# A nanobody against a Dyella DUF2188 protein

The surface covered by this nanobody comprised a helix, neighbouring strands and several loops of a DUF2188 domain-containing protein from an unclassified Dyella. All structures and effects on binding described here came from computational prediction, and none was measured.

Target sequence: MLIIDIPFAPDRGAHWTIAIGRERRRSFASRQDAIQFAADEAERIQRIENRSVVINIEGADGLWRPFRTSLESIT

Starting nanobody: QVQLQESGGGLVQPGGSLRLSCAASGSIFSLAEVGWYRQVPGKERELVATIFRSGLTYFADSARGRFTISRGNAKNTVYLQMNNLKPEDTAVYYCWSATDSDGLKPTWGQGTQVTVSS

Co-folded model of the target and the binder:
Amino acid sequence: MLIIDIPFAPDRGAHWTIAIGRERRRSFASRQDAIQFAADEAERIQRIENRSVVINIEGADGLWRPFRTSLESIT
Amino acid sequence: QVQLQESGGGLVQPGGSLRLSCAASGSIFSLAEVGWYRQVPGKERELVATIFRSGLTYFADSARGRFTISRGNAKNTVYLQMNNLKPEDTAVYYCWSATDSDGLKPTWGQGTQVTVSS
């Protein structure tokens, strides 16, 4: 199972840096771009690698919540 | 100015179903995040479910398996389908959406009452 973490607040450079598993990081100019990339990447991994992906997103309240894609592909 | 209007609440027996609607007066789906909260008097609002424009969804443990969230074909409506309702689901349900790309400027609806009673 792969985990993608998306923070609520940007870093000091006004970018959203997300963690993709233990070793990959990517930066985005907006939170929505980070979330969209994470959704697209999760669907690719699920389809191509047949692996579960959980996207943890920090809300404005500071709570991290696990999100799922709408695509559950085994076919 | 974006406004949200909830509908679909009411009185239902335990085990019953209700479908809540959240309609936006503008292009709210371009704002990327829509959620449903609920509040029981004397308690803080509780997030029940969220859907992003990308299709990502979240459900609180109390809702998982019984509720579903979806976008309507009109693109300005989000639905919360509530099945197997329990008395504990009795609350005022609020639609919520962020109006900015960073999620910092929330817009709330007026709320719709859901009452589950035998």
């Amino acid at each position: 199972m792969l985990i993608i973490d998306i923070p609520f607040a940007p870093d000091r450079g006004a970018h959203w840096t997300i963690a993709i598993g233990r070793e990959r990081r990517r930066s985005f100019a907006s939170r929505q771009d980070a979330i969209q990339f994470a959704a697209d990447e999760a669907e690719r991994i699920q389809r191509i690698e047949n692996r579960s992906v959980v996207i943890n997103i920090e809300g404005a309240d500071g709570l991290w919540r696990p999100f799922r894609t709408s695509l559950e592909s085994i076919t | 100015q974006v406004q949200l209007q909830e509908s679909g609440g009411g009185l239902v027996q335990p085990g019953g179903s209700l479908r809540l609607s959240c309609a936006a007066s503008g292009s709210i789906f371009s704002l990327a995040e829509v959620g449903w909260y609920r509040q029981v008097p004397g308690k803080e609002r509780e997030l029940v479910a969220t859907i992003f424009r990308s299709g990502l969804t979240y459900f609180a443990d109390s809702a998982r398996g019984r509720f579903t969230i979806s976008r309507g074909n009109a693109k300005n409506t989000v639905y919360l389908q509530m099945n197997n309702l329990k008395p504990e689901d009795t609350a005022v349900y609020y639609c919520w959406s962020a109006t900015d790309s960073d999620g910092l400027k929330p817009t709330w609806g007026q709320g719709t009452q859901v009452t589950v009673s035998s």

Residues are numbered sequentially along each chain, without an antibody scheme. In the starting model, the binder's CDR2 loop lay across target Ile35, Ile55, Ile57 and Phe67. CDR1 met the helix at target Arg31 and Gln32, while CDR3 reached target Phe8 and Trp16. Each round made one change in the binder, starting from the best design so far.

## The CDR3 loop

The first round, Gly103Ala, left predicted binding about steady. The glycine had grazed target Phe8 and Arg31, and the new methyl group rested against Phe8. Binder Asp100 gained a backbone hydrogen bond from target Gln32, while binder Asp102 lost touch with target Trp16. These shifts may have cancelled, and the change was not kept.

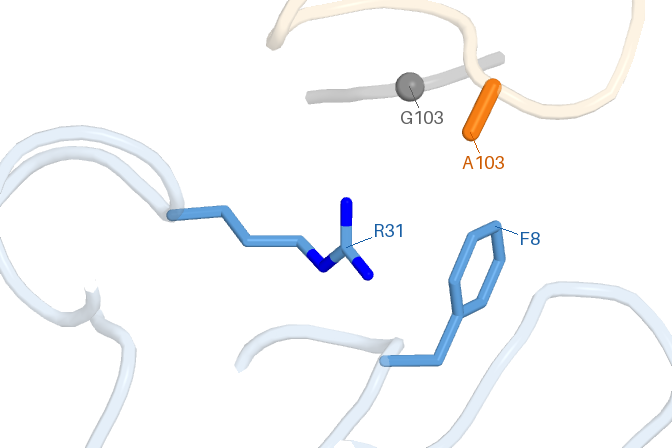
Gly103Ala beside target Phe8 and Arg31, with the old side chain gray, the new one orange and target residues blue. Only one of the repeated predictions is pictured each time, with dashes for its possible hydrogen bonds; the description keeps to bonds found in a majority of the models.

Once Ser101Arg was introduced, the modelled interaction remained much the same. Serine had only brushed target Ser30, Arg31 and Gln32, and arginine found no lasting partner. Elsewhere, binder Arg64 came near the like charge of target Arg68. Serine stayed.

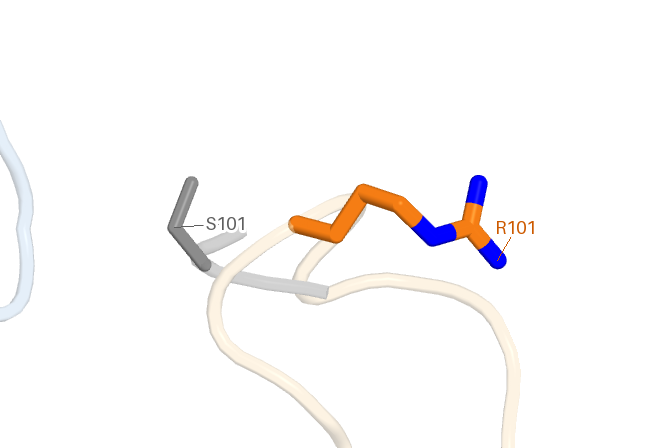
Ser101Arg, with the old binder laid onto the new pose and no target residue near enough to draw.

## CDR2 and the target's strands

Following Tyr58Lys, predicted binding was severely impaired. The tyrosine had lain against target Arg65, Pro66 and Phe67, whereas the variant could not be placed reliably. Lysine probably lacked the flat surface this site needed and brought a positive charge toward Arg65.

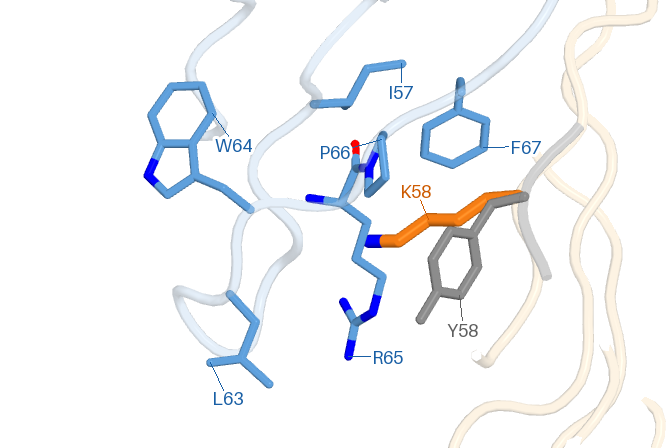
Tyr58Lys laid onto the earlier pose, with target Ile57, Leu63, Trp64, Arg65, Pro66 and Phe67.

The Leu56Tyr variant was predicted to perform far worse than the best design so far. Leucine had nestled among target Ala39, Ile55, Phe67 and Thr69. The variant adopted a different pose, with tyrosine against target Asp61, suggesting that the larger ring did not fit the original hollow.

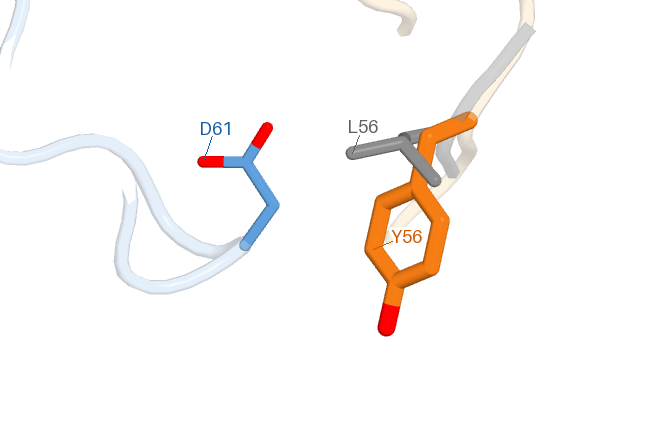
Leu56Tyr beside target Asp61, with the old binder laid onto the new pose.

## Contacts at Trp16, Arg31 and Phe67

Asp102Gln was predicted to leave the binder essentially unchanged. Glutamine retained the aspartate's contact with target Trp16, reached Ser30 and hydrogen-bonded to the backbone of Ala29. The additions brought no clear benefit, and aspartate was retained.

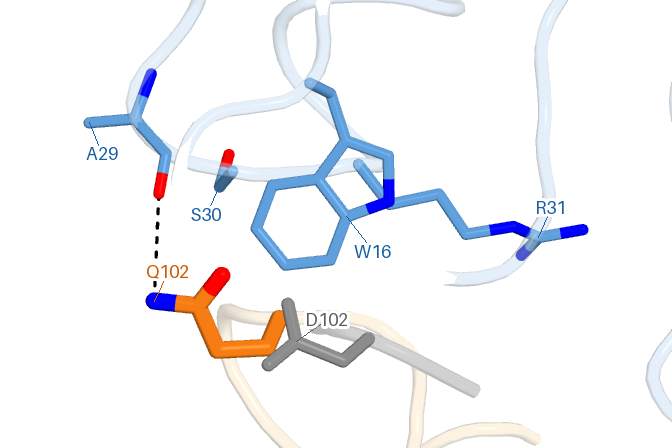
Asp102Gln with target Trp16, Ala29, Ser30 and Arg31.

For Glu33Val, the computed verdict was much poorer binding. Glutamate had formed a salt bridge with target Arg31, and with valine no dependable pose emerged. A short, branched hydrocarbon could not offset the arginine's charge, although the broken bridge may not have been the whole cause.

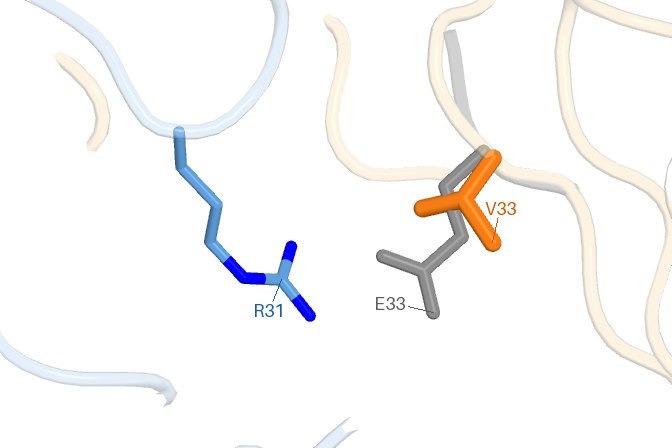
Glu33Val laid onto the earlier pose, with target Arg31.

With Tyr58Met in place, the predicted interaction weakened sharply. The tyrosine's seat on target Arg65, Pro66 and Phe67 gave way to an uncertain placement of the binder. Since methionine is uncharged, this suggested that the ring itself mattered.

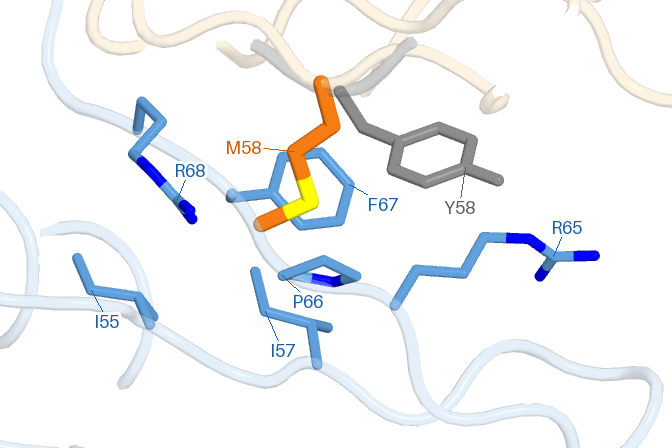
Tyr58Met laid onto the earlier pose, with target Ile55, Ile57, Arg65, Pro66, Phe67 and Arg68.

After Asp102Leu, the complex showed about the same modelled binding. Leucine only skimmed target Trp16, which aspartate had leaned on, and Arg31. The position's indifference to acid, amide or hydrocarbon suggested a minor role, and the starting design remained the best so far.

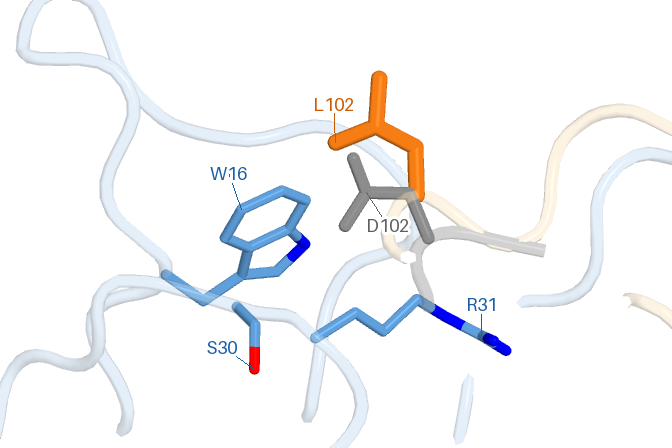
Asp102Leu with target Trp16, Ser30 and Arg31.

## The strand edge and the Phe8 loop

Against the target, Thr57Asp was predicted to fare worse than the best design so far. Threonine's backbone had hydrogen-bonded to that of target Arg68; aspartate lost the bond and merely grazed Phe67. Binder Thr50, Leu56 and Tyr58 also parted from target Phe67, Thr69 and Pro66, respectively, as though CDR2 had loosened.

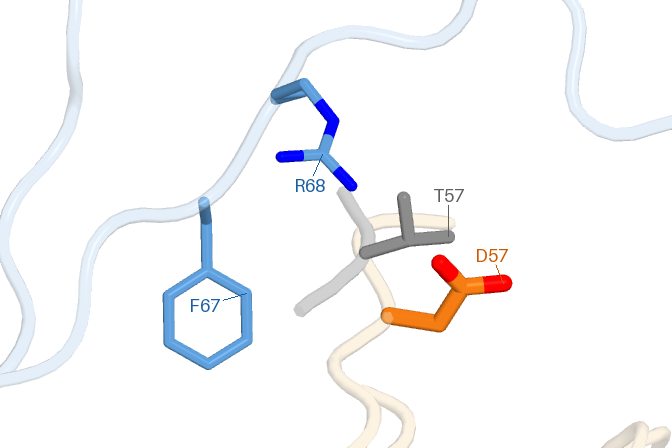
Thr57Asp with target Phe67 and Arg68.

Tyr58Arg was expected to make a far poorer binder. The ring's contacts with target Arg65, Pro66 and Phe67 again gave way to an unresolved pose. Arginine's flat but charged tip was apparently no substitute for an aromatic ring.

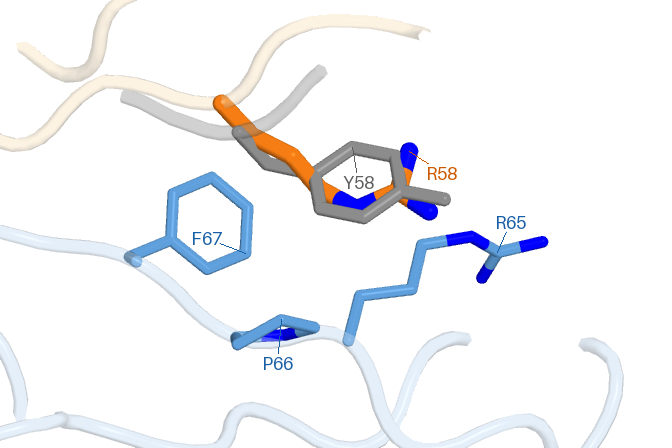
Tyr58Arg with target Arg65, Pro66 and Phe67.

The verdict on Gly103Ile was weaker predicted binding. Isoleucine pressed on target Phe8, which glycine had scarcely reached, and binder Asp102 left target Trp16. Alanine had done both without penalty, so these contacts did not explain the decline. The branched side chain may have strained the loop.

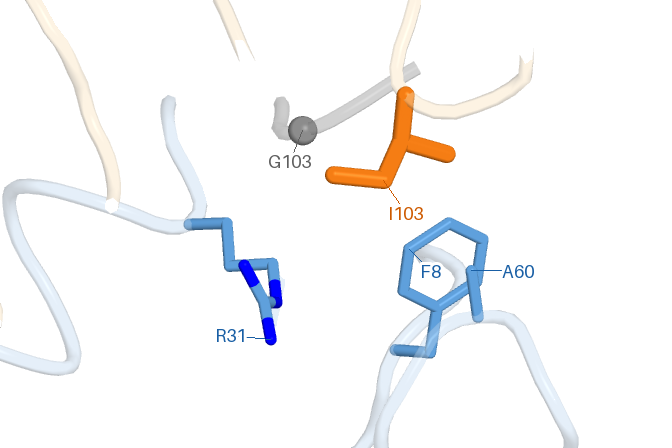
Gly103Ile with target Phe8, Arg31 and Ala60.

Once Thr57Ile was introduced, the modelled interaction weakened, even though the backbone bond to target Arg68 survived and isoleucine added contact with Ser70. The contacts offered no explanation, but both replacements at this position had removed threonine's small hydroxyl-bearing side chain. The starting design still stood.

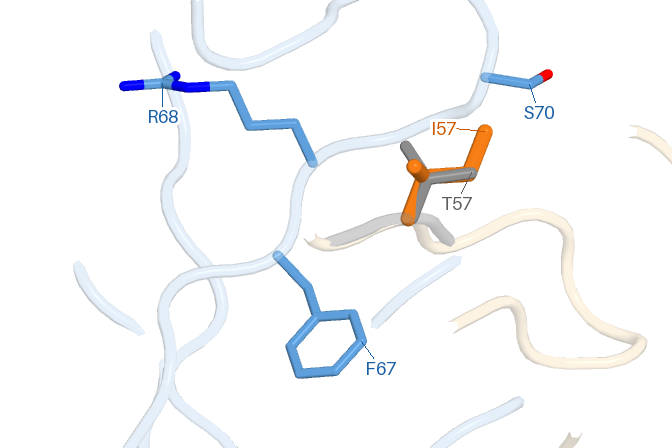
Thr57Ile with target Phe67, Arg68 and Ser70.

## The helix and its neighbours

Following Ser54Ala, the complex showed improved predicted binding. Serine had touched target Gln36, and alanine also reached Ile35, probably because a nonpolar side chain suited this part of the helix. The gain came despite the loss of binder Glu33's salt bridge to target Arg31 and binder Asp102's contact with target Trp16, so that bridge was not indispensable. This became the best design so far.

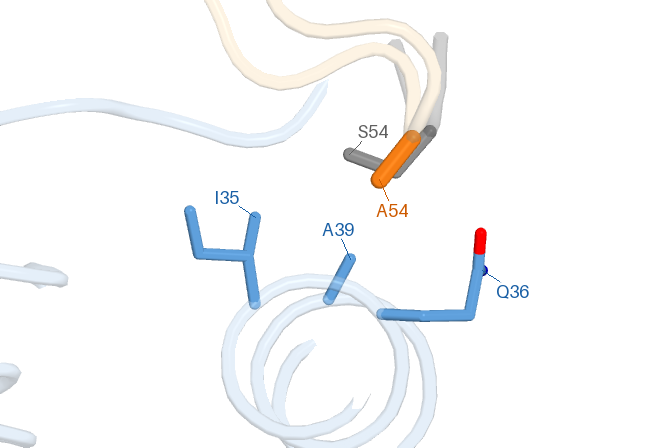
Ser54Ala with target Ile35, Gln36 and Ala39.

Built on that design, the Asp100Tyr variant performed worse in the prediction. Aspartate had by then settled against target Gln32, while tyrosine made no persistent contact. A small acid plausibly suited the neighbourhood of target Arg31 better, and it was retained.

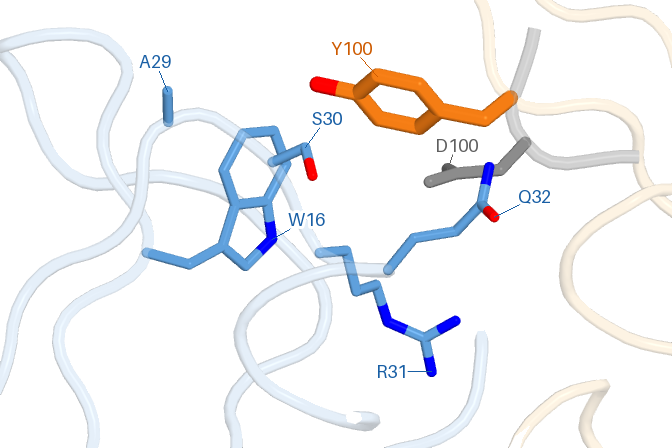
Asp100Tyr with target Trp16, Ala29, Ser30, Arg31 and Gln32.

Tyr58Met, now tried alongside binder Ala54, was predicted to leave a much poorer binder. Methionine touched target Ile57, Arg65 and Phe67, but missed the tyrosine's partner Pro66, and the pose shifted. Binder Phe52 lost target Phe67, and binder Leu56 lost target Ile55 and Thr69. Binder Glu33 regained its bridge to target Arg31 and, along with binder Arg53, hydrogen-bonded to target Gln32. These polar gains apparently could not repay the disturbed hydrophobic fit.

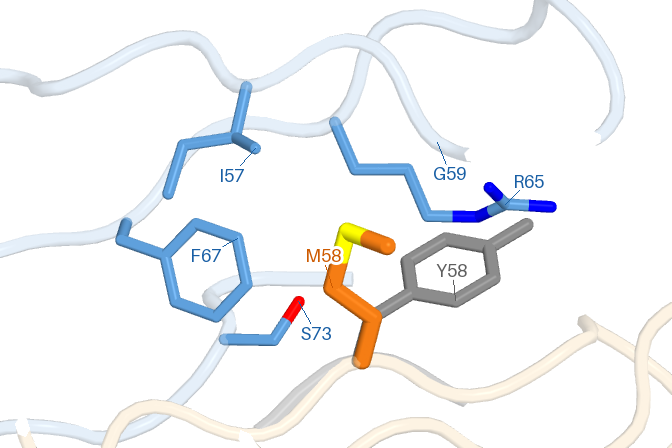
Tyr58Met with target Ile57, Gly59, Arg65, Phe67 and Ser73, the old binder laid onto the new pose.

For Ala32Leu in CDR1, the computed verdict was improved binding. Both side chains lay against target Gln32, so no new partner accounted for the gain, though leucine may have covered more of the glutamine. The change was carried forward with Ser54Ala.

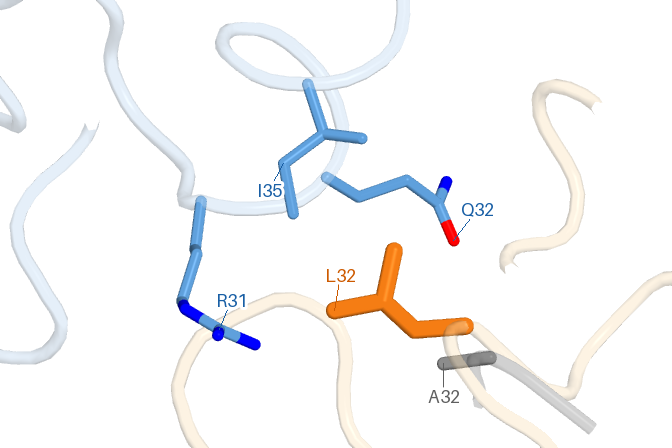
Ala32Leu with target Arg31, Gln32 and Ile35.

Once Leu104Tyr was added in CDR3, the predicted interaction strengthened. Leucine, originally against target Phe8, no longer held a steady contact, whereas tyrosine lay against both Phe8 and Arg31. An aromatic ring can pair with another ring and with arginine's flat cation, which may explain its fit. Binder Asp100 also formed a salt bridge with target Arg31, and binder Thr57 a hydrogen bond to target Ser73. The change was kept.

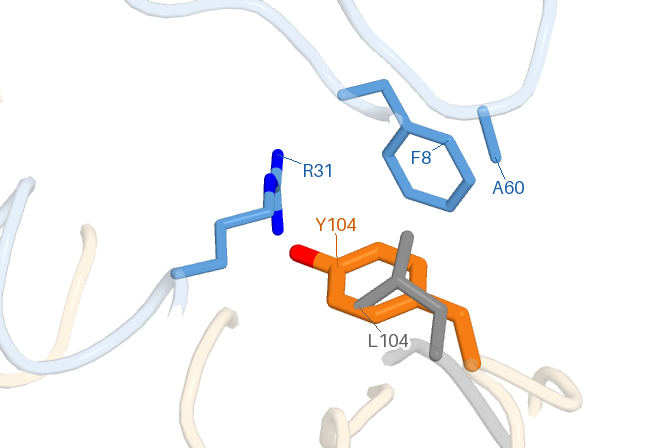
Leu104Tyr with target Phe8, Arg31 and Ala60.

## The interface as a whole

The best design overall was Ala32Leu + Ser54Ala + Leu104Tyr. It was predicted to bind far better than the starting nanobody, and its interface was modelled with confidence.

Final sequence: QVQLQESGGGLVQPGGSLRLSCAASGSIFSLLEVGWYRQVPGKERELVATIFRAGLTYFADSARGRFTISRGNAKNTVYLQMNNLKPEDTAVYYCWSATDSDGYKPTWGQGTQVTVSS

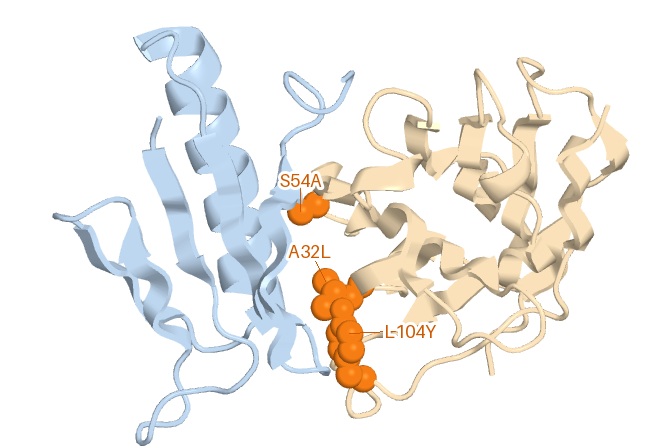
The final complex, with the target pale blue, the binder pale orange and the side chains that differ from the start as orange spheres.

The predictions favored an interface carried by CDR2 around target Phe67. Binder Tyr58 supplied an aromatic ring over target Arg65, Pro66 and Phe67, and Leu56 a compact hydrophobic side chain for the adjacent hollow. Binder Thr57 paired its backbone with target Arg68 and was preferred to aspartate or isoleucine. Binder Leu47, Thr50 and Phe52 also contacted this region but were never varied.

Along the helix, the predictions favored a small nonpolar residue at binder position 54, a larger one at 32, acids at 33 and 100, and an aromatic ring at 104 against target Phe8 and Arg31. Binder positions 101 and 102 tolerated the replacements tried. The changes to avoid were flexible or positively charged side chains at 58, valine at 33, and added bulk at 56, 100 or 103, where nothing larger than alanine was shown to fit at the last.